Designing a minibinder against bacterial GDP-mannose pyrophosphatase

How can a helical protein grip a surface where aromatic rings, charged side chains and exposed backbone lie side by side? This site on bacterial GDP-mannose pyrophosphatase, built mostly of strands and an acidic loop, poses that problem to an 87-residue minibinder. Every verdict on binding here, like every structure, comes from prediction rather than measurement.

Target sequence: MSGENLKGNMKLKKRNVIYRGKVFNIIVDELEYFKSGNHTIREVVEHPGGAVILGILPDEKIILIKQYRYPIDKFIYELPAGKLDPGEDPKICAIRELEEETGFKPAEIELLTYIYTSPGFCSEKLYIYLATNLQKVKQNLEEGELISVEFKTIDEAIEMILNGEIVDAKSIVGIMVGEKILKRKWARR

Starting binder: GVQEAVDRIEAALKKGISTSEFAALVKEVIEELLKSPEVSESQKFLLRKLSPFVAEQFEEVDKKNAPEEEREMKKEHMYLNLESVLQ

Predicted starting complex, target first:
Amino acid sequence: MSGENLKGNMKLKKRNVIYRGKVFNIIVDELEYFKSGNHTIREVVEHPGGAVILGILPDEKIILIKQYRYPIDKFIYELPAGKLDPGEDPKICAIRELEEETGFKPAEIELLTYIYTSPGFCSEKLYIYLATNLQKVKQNLEEGELISVEFKTIDEAIEMILNGEIVDAKSIVGIMVGEKILKRKWARR
Amino acid sequence: GVQEAVDRIEAALKKGISTSEFAALVKEVIEELLKSPEVSESQKFLLRKLSPFVAEQFEEVDKKNAPEEEREMKKEHMYLNLESVLQ
Repeated sequence: MSGENLKGNMKLKKRNVIYRGKVFNIIVDELEYFKSGNHTIREVVEHPGGAVILGILPDEKIILIKQYRYPIDKFIYELPAGKLDPGEDPKICAIRELEEETGFKPAEIELLTYIYTSPGFCSEKLYIYLATNLQKVKQNLEEGELISVEFKTIDEAIEMILNGEIVDAKSIVGIMVGEKILKRKWARR
Repeated sequence: GVQEAVDRIEAALKKGISTSEFAALVKEVIEELLKSPEVSESQKFLLRKLSPFVAEQFEEVDKKNAPEEEREMKKEHMYLNLESVLQ
């Protein structure tokens, strides 16, 4: 949340931190409209954000993971991704998370785009990176992570999106934006 | 114990047993761990998710007749998953 008391047409009167968790905080802001003086409430999930990585292998396959997601009780396909540590640069997070989850370390990494996942109530911002010139290194899963690594061509991944096999929003964005960016780069000669 | 069960899987990974033998071993080990008082209820919850996932992963590589390198990668992945639960 911003450090200023002014929120567009409202003034922040009080910020209540309702819950401080390992992954996110829950904040309830009390605000007052400047014109009417009426009070209102904004419920916010404060999330540190994260990095998402589209890793490209020499044979032009991308790296996917199949990961257990507790809130939906399913293993789903995703691009490698992870939460920022406190003060962590998103690019460093991307390199670290790709290496930890898949055992690949990139020599080249660049930002493709960013997204807000649910900005109506959550501050989570995800930076989506393209990672190339990958070297295989040791994989290190965090406690309780259940992950399998898979390799797909971009065309296969697009078909998986169209068939409903990939339903994770950040992964769909990363694959589709990445496909467009790479096609433009390879079309220039 | 828990460590002995994990050591059996690690040894099998180093020996390079078949994917069907490895899947059966992992299933057996998880069944033992689910009965162990040394394994927490949160760990048991994850083990119950992991067991069918292991079976699915190896069924897929068998169905597509995956190359040996991919099969070895999957065995290592399943071992690392088990290790992550038991940390």

The binder meets the site with helices 3 and 4. Each mutant is made from the running best and compared with it. Substituted residues always belong to the binder, and their contact partners to the target.

1. What does L80N+V85Y+Q87K do near the binder's C-terminus? Leu80 rests on target Gln139, Val85 grazes Gly144 and Leu146, and Gln87 touches Glu143 and hydrogen-bonds to the Leu141 backbone. The modelled interface deteriorates sharply. No reliable pose emerges, so lost packing or crowding by tyrosine can only be suspected.

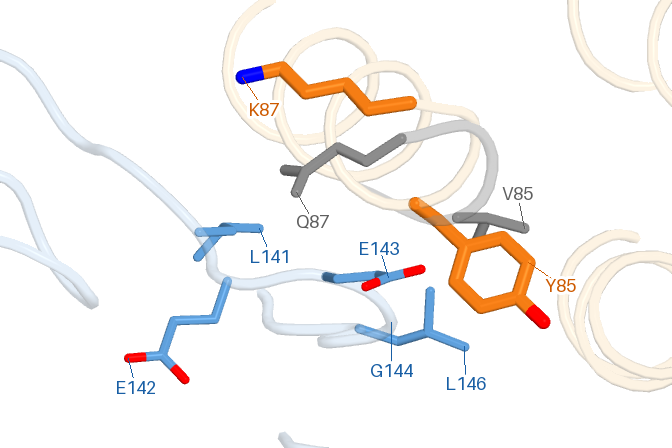
Q87K and V85Y overlaid on the earlier pose, with old side chains gray, new ones orange, and target Leu141, Glu143, Gly144 and Leu146 blue. Here and below, any dashes link polar atoms that lie close in one sampled model; the discussion ignores those that don't recur across predictions.

2. How does K49T+N81M+S84K fare? Lys49 lies against target Tyr68 and pairs with Asp73, Asn81 touches Leu146 and bonds to the Ile147 backbone, and Ser84 bonds to the backbone of Gly144 and Glu145. The predicted effect is strongly negative. The binder has no dependable placement, perhaps because several polar anchors go at once.

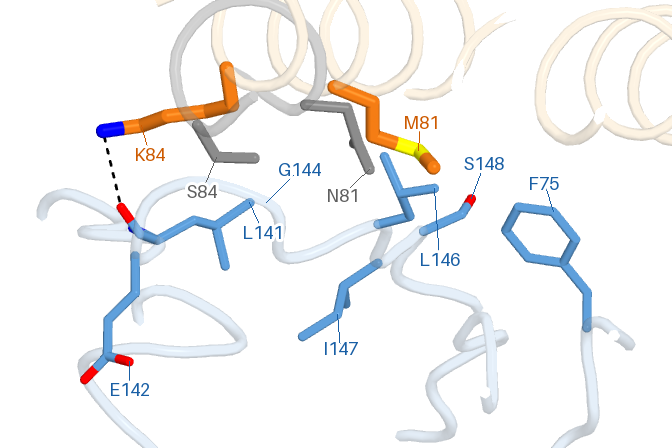
S84K and N81M with target Gly144, Leu146 and Ile147.

3. What follows from E60K+E83Q? Glu60, on helix 3, sits near the like charge of target Glu150, while Glu83 has no steady partner. The modelled interface improves, making this the running best. Lys60 forms a salt bridge with Glu150 and a hydrogen bond with target Tyr77, although it is near target Lys66 and binder Lys74 loses its own bridge to Glu150. Turning repulsion into attraction is the likely benefit, but E83Q may contribute.

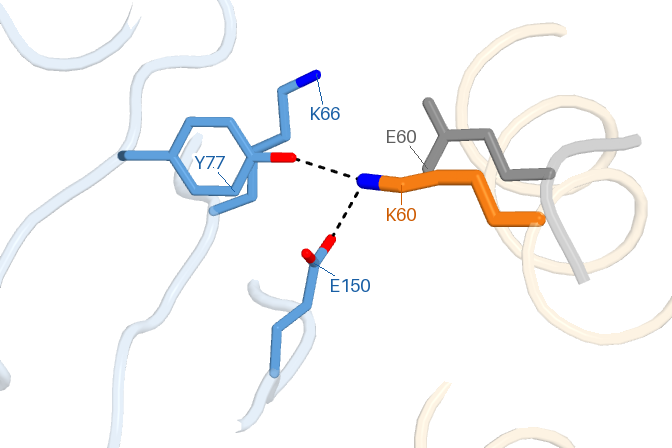
E60K with target Lys66, Tyr77 and Glu150.

4. What about H77Y alone, on helix 4? Binder His77 touches target Gln139, Ile147, Ser148 and Val149, hydrogen-bonding to Gln139 and the Ile147 backbone. The substitution is predicted to be advantageous and is carried forward. Tyrosine keeps the packing and bonds instead to the backbone of Glu101 and Thr102, while binder Lys74 regains its salt bridge. The longer reach of the hydroxyl plausibly helps.

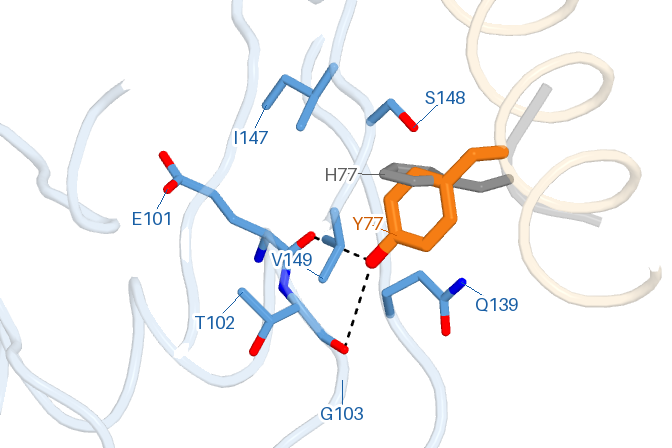
H77Y with target Glu101, Thr102, Gln139 and Val149.

5. How does the packing respond to L50M+F53Y+L80A? Leu50 meets target Leu146, Phe53 covers Lys66, Phe75 and Ser148, and Leu80 touches Gln139 and Leu141. This mutant underperforms badly in silico. Met50 and Tyr53 keep their partners, and Tyr53 adds a bond to the Lys66 backbone, but Ala80 scarcely reaches the target, and binder Tyr77 loses Glu101 and Ser148. A loosened helix 4 is one possible cause.

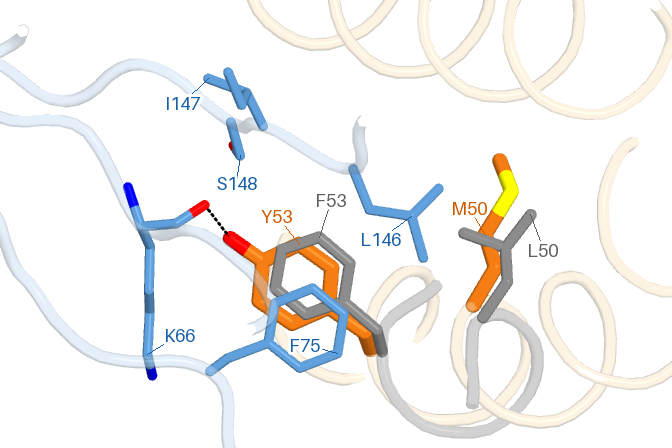
F53Y and L50M with target Lys66, Phe75, Leu146 and Ser148.

6. What happens with K74A? Lys74 hydrogen-bonds to target Ser148 and the Val149 backbone, and pairs with Glu150. The predicted effect is negative. Alanine makes no lasting contact, and binder Tyr77 loses Glu101, Thr102 and Ser148, although binder Met78 now reaches Ser148. The long lysine apparently helps hold helix 4 against the strand.

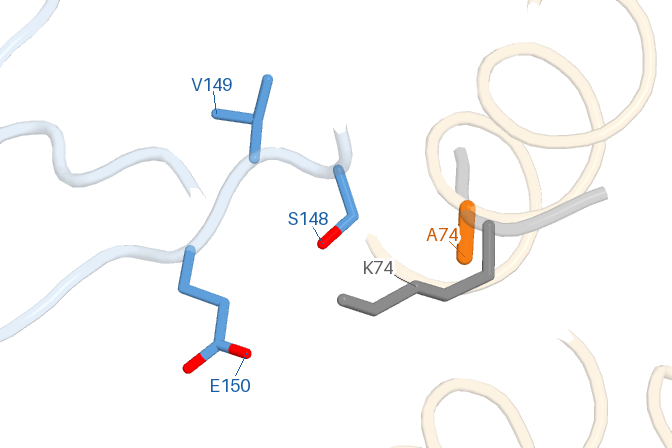
K74A with target Ser148, Val149 and Glu150.

7. Where does K60R+K74H+N81W lead? Both lysines pair with target Glu150, among other polar contacts, and Asn81 bonds to the Ile147 backbone beside Leu146. The combination is predicted to be severely damaging. Without a trustworthy pose the cause is uncertain, though tryptophan may be too bulky for the space asparagine fills.

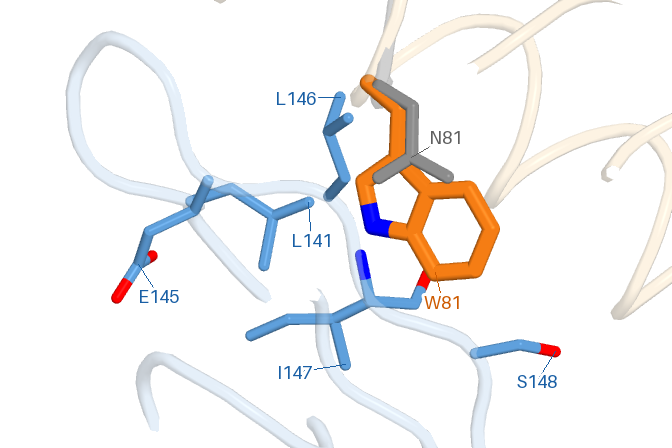
N81W overlaid on the earlier pose, with target Leu141, Leu146 and Ile147.

8. What comes of K60E+Y77H, which restores two starting residues? Lys60 engages target Tyr77 and Glu150, while the binder's own Tyr77 reaches from the Val149 strand to Glu101 and Thr102. The modelled interface deteriorates greatly. Glu60 again faces a like charge, and His77 touches only Val149. Since Gln83 remains, E83Q alone seems unable to account for the earlier gains.

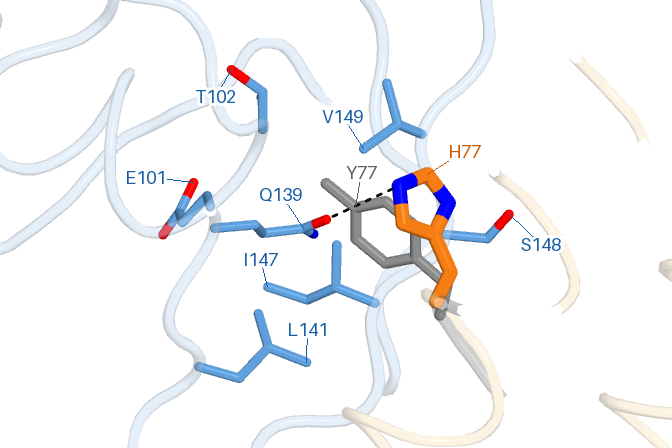
Y77H with target Glu101, Thr102, Gln139 and Val149.

9. What should we expect of K49F+Y77K+L80H? Lys49 contacts target Tyr68 and Asp73, binder Tyr77 bonds to the backbone of Glu101 and Thr102, and Leu80 leans on Gln139 and Leu141. In silico, the mutant underperforms by a wide margin. It finds no convincing pose, possibly because it gives up a salt bridge and hydrophobic packing together.

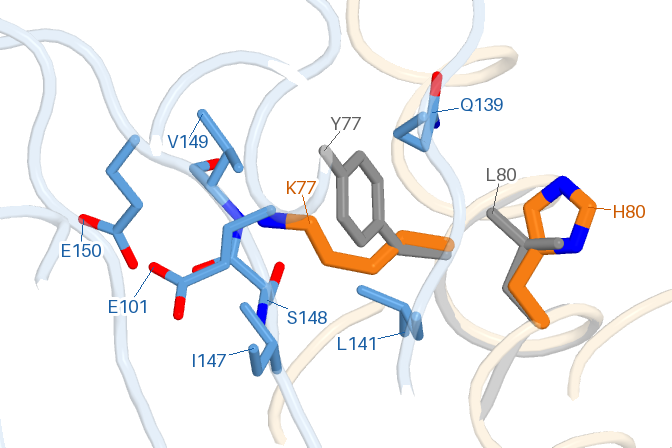
Y77K and L80H overlaid on the earlier pose, with target Glu101, Gln139, Leu141 and Val149.

10. How does F53M+Y77L compare, with two rings made aliphatic? Phe53 lies on target Lys66, Phe75 and Ser148, and binder Tyr77 spans Gln139 and Ile147 through Val149 while bonding to Glu101 and Thr102. The predicted effect is heavily negative. Met53 touches Phe75 and Ile147, Leu77 retains only Ser148 and Val149, and binder Lys74 loses Ser148 and Glu150. New contacts elsewhere apparently cannot make up for the altered fit.

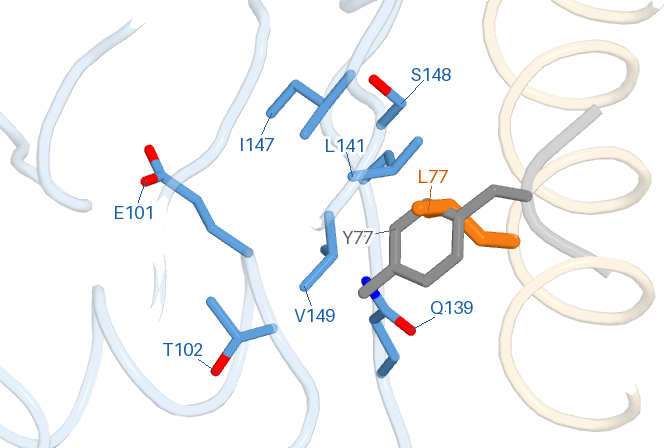
Y77L with target Gln139, Ile147, Ser148 and Val149.

11. What does A23K+V26L+Y77Q bring? Ala23 and Val26, on helix 2, have no steady target contact, whereas binder Tyr77 has its strand packing and bonds to Glu101 and Thr102. The mutant outperforms the running best in silico and replaces it. Gln77 touches Val149 and bonds to its backbone, and binder Phe53 gains Ile147, but Lys74 loses Ser148 and Glu150, and Leu80 loses Leu141. These contacts do not readily explain the gain. Lys23 and Leu26 stay off the interface but might act through the binder's fold.

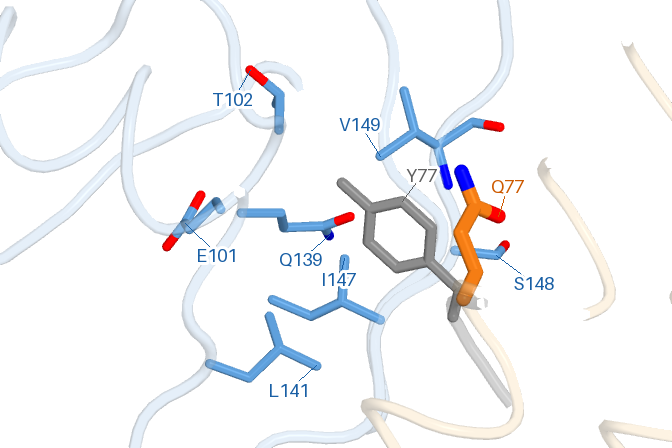
Y77Q with target Glu101, Thr102, Ile147 and Val149.

12. What is the effect of K60R+L80F? Lys60 links to target Tyr77 and Glu150, and Leu80 rests on Gln139. The modelled interface deteriorates. Arg60 keeps both links, with target Lys152 replacing Lys66 as the nearby positive charge, and Phe80 touches Lys138 as well as Gln139. The contacts offer no clear culprit.

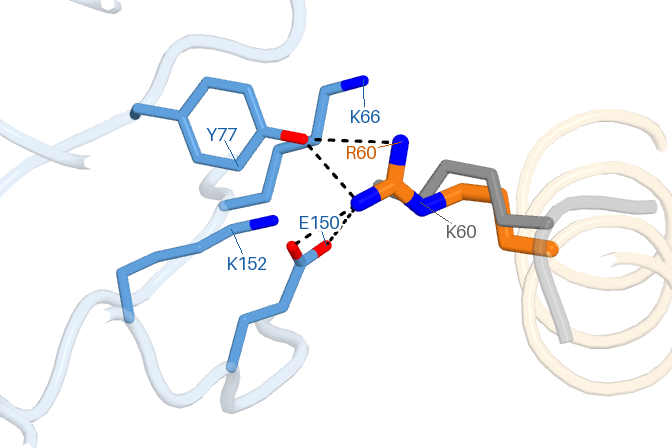
K60R with target Lys66, Tyr77, Glu150 and Lys152.

13. How does the site receive F45Y+N81K? Phe45 nestles against target Tyr68 and Tyr70, and Asn81 still bonds to the Ile147 backbone. The pair is predicted to be highly damaging, leaving no credible pose. Lysine probably cannot reproduce the short amide's bonding geometry, though the added hydroxyl at position 45 could also interfere.

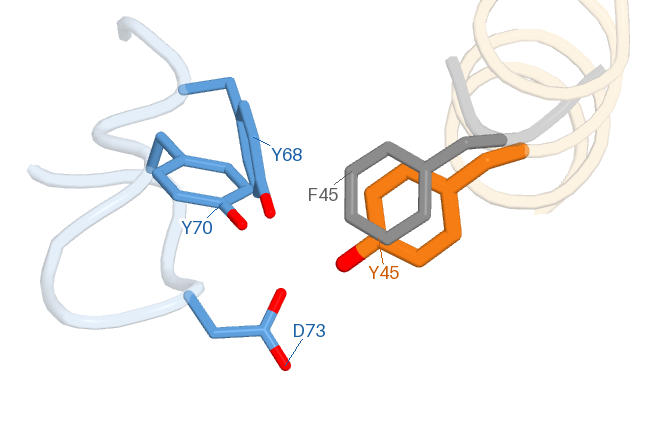
F45Y overlaid on the earlier pose, with target Tyr68, Tyr70 and Asp73.

14. What if a ring becomes an acid, as in F53E? Phe53 now covers target Lys66, Phe75, Ile147 and Ser148. This mutant underperforms in silico. Glu53 forms a salt bridge with Lys66 and still touches Phe75, but leaves Ile147 and Ser148, and binder Gln57 loses its hydrogen bond to Ser148. Broad nonpolar coverage seems worth more here than an extra charge pair.

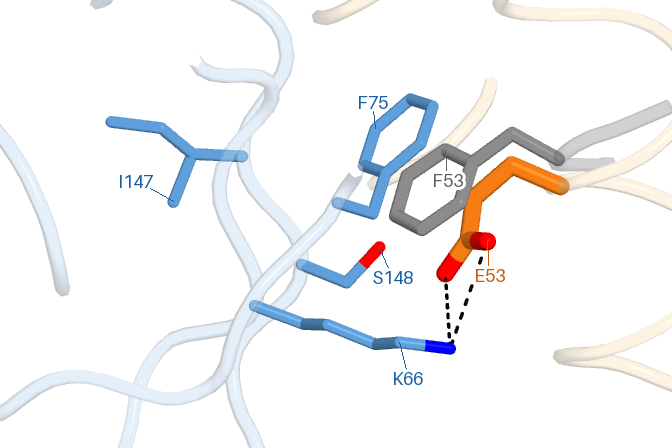
F53E with target Lys66, Phe75, Ile147 and Ser148.

15. What results from L46M+K49W+N81L? Leu46 touches target Tyr68 and Gly144, Lys49 lies along Tyr68 and Phe75 while pairing with Asp73, and Asn81 meets Leu146 and Ile147. The predicted effect is steeply negative, and the binder's placement becomes uncertain. Tryptophan cannot form the salt bridge, nor leucine the side-chain hydrogen bond, which may explain the drop.

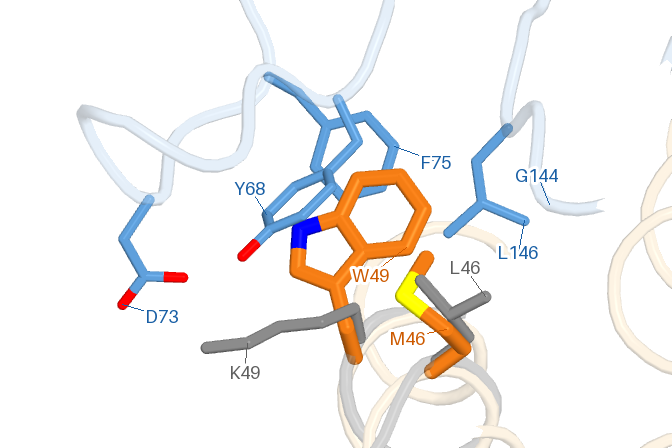
K49W and L46M overlaid on the earlier pose, with target Tyr68, Asp73, Phe75 and Gly144.

16. How does helix 3 take L46T+E56V+K60R? Leu46 contacts target Tyr68 and Gly144, Glu56 pairs with Lys66, and Lys60 pairs with Glu150. The modelled interface deteriorates markedly. Thr46 shifts to Leu146, Val56 has no steady partner, and Arg60 keeps the bonds of Lys60 but lies near both Lys66 and Lys152. Removing the acid may leave these positive charges poorly balanced.

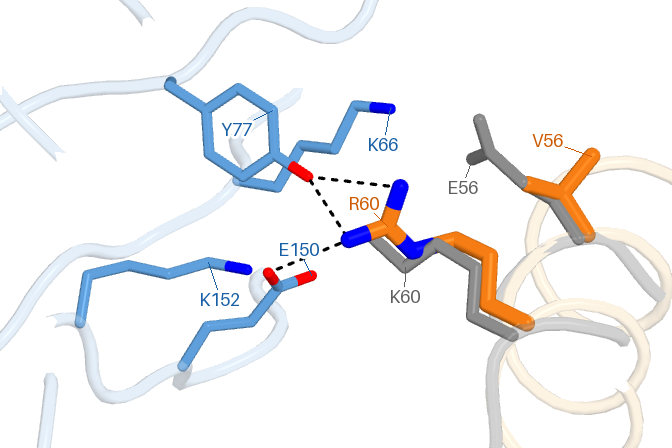
K60R and E56V with target Lys66, Tyr77, Glu150 and Lys152.

The overall best is mutant 11, which carries A23K+V26L+E60K+H77Q+E83Q relative to the start. Its interface is confidently modelled, and it far outperforms the starting binder in silico.

Final binder: GVQEAVDRIEAALKKGISTSEFKALLKEVIEELLKSPEVSESQKFLLRKLSPFVAEQFEKVDKKNAPEEEREMKKEQMYLNLQSVLQ

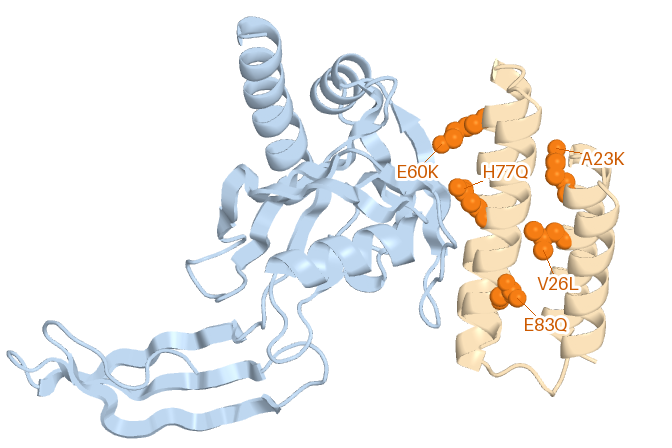
The final complex, with the target pale blue, the binder pale orange, and side chains that differ from the start as orange spheres.

What, then, does this target want? On binder helix 3, the predictions favor nonpolar packing flanked by matched charges. Phe45, Leu46 and Leu50 cover target Tyr68, Tyr70 and Leu146, and position 53 does best with phenylalanine against Phe75. Binder Lys49, Glu56 and Lys60 answer target Asp73, Lys66 and Glu150, respectively.

On helix 4, they favor polar side chains that bond to the target's backbone: Lys74 and Gln77 to Val149, Asn81 to Ile147, and Ser84 to the acidic loop, with Leu80 resting on Gln139. Tyrosine also serves at binder position 77, and glutamine's advantage appears only alongside the helix 2 substitutions.

The predictions argue against an acid at binder position 53 or 60, and against alanine at 74. Every mutant that replaces Lys49 or Asn81 lacks a reliable pose, and every one that replaces Leu80 or introduces Arg60 underperforms. Those substitutions always come with others, so they are grounds for caution rather than proof of individual blame.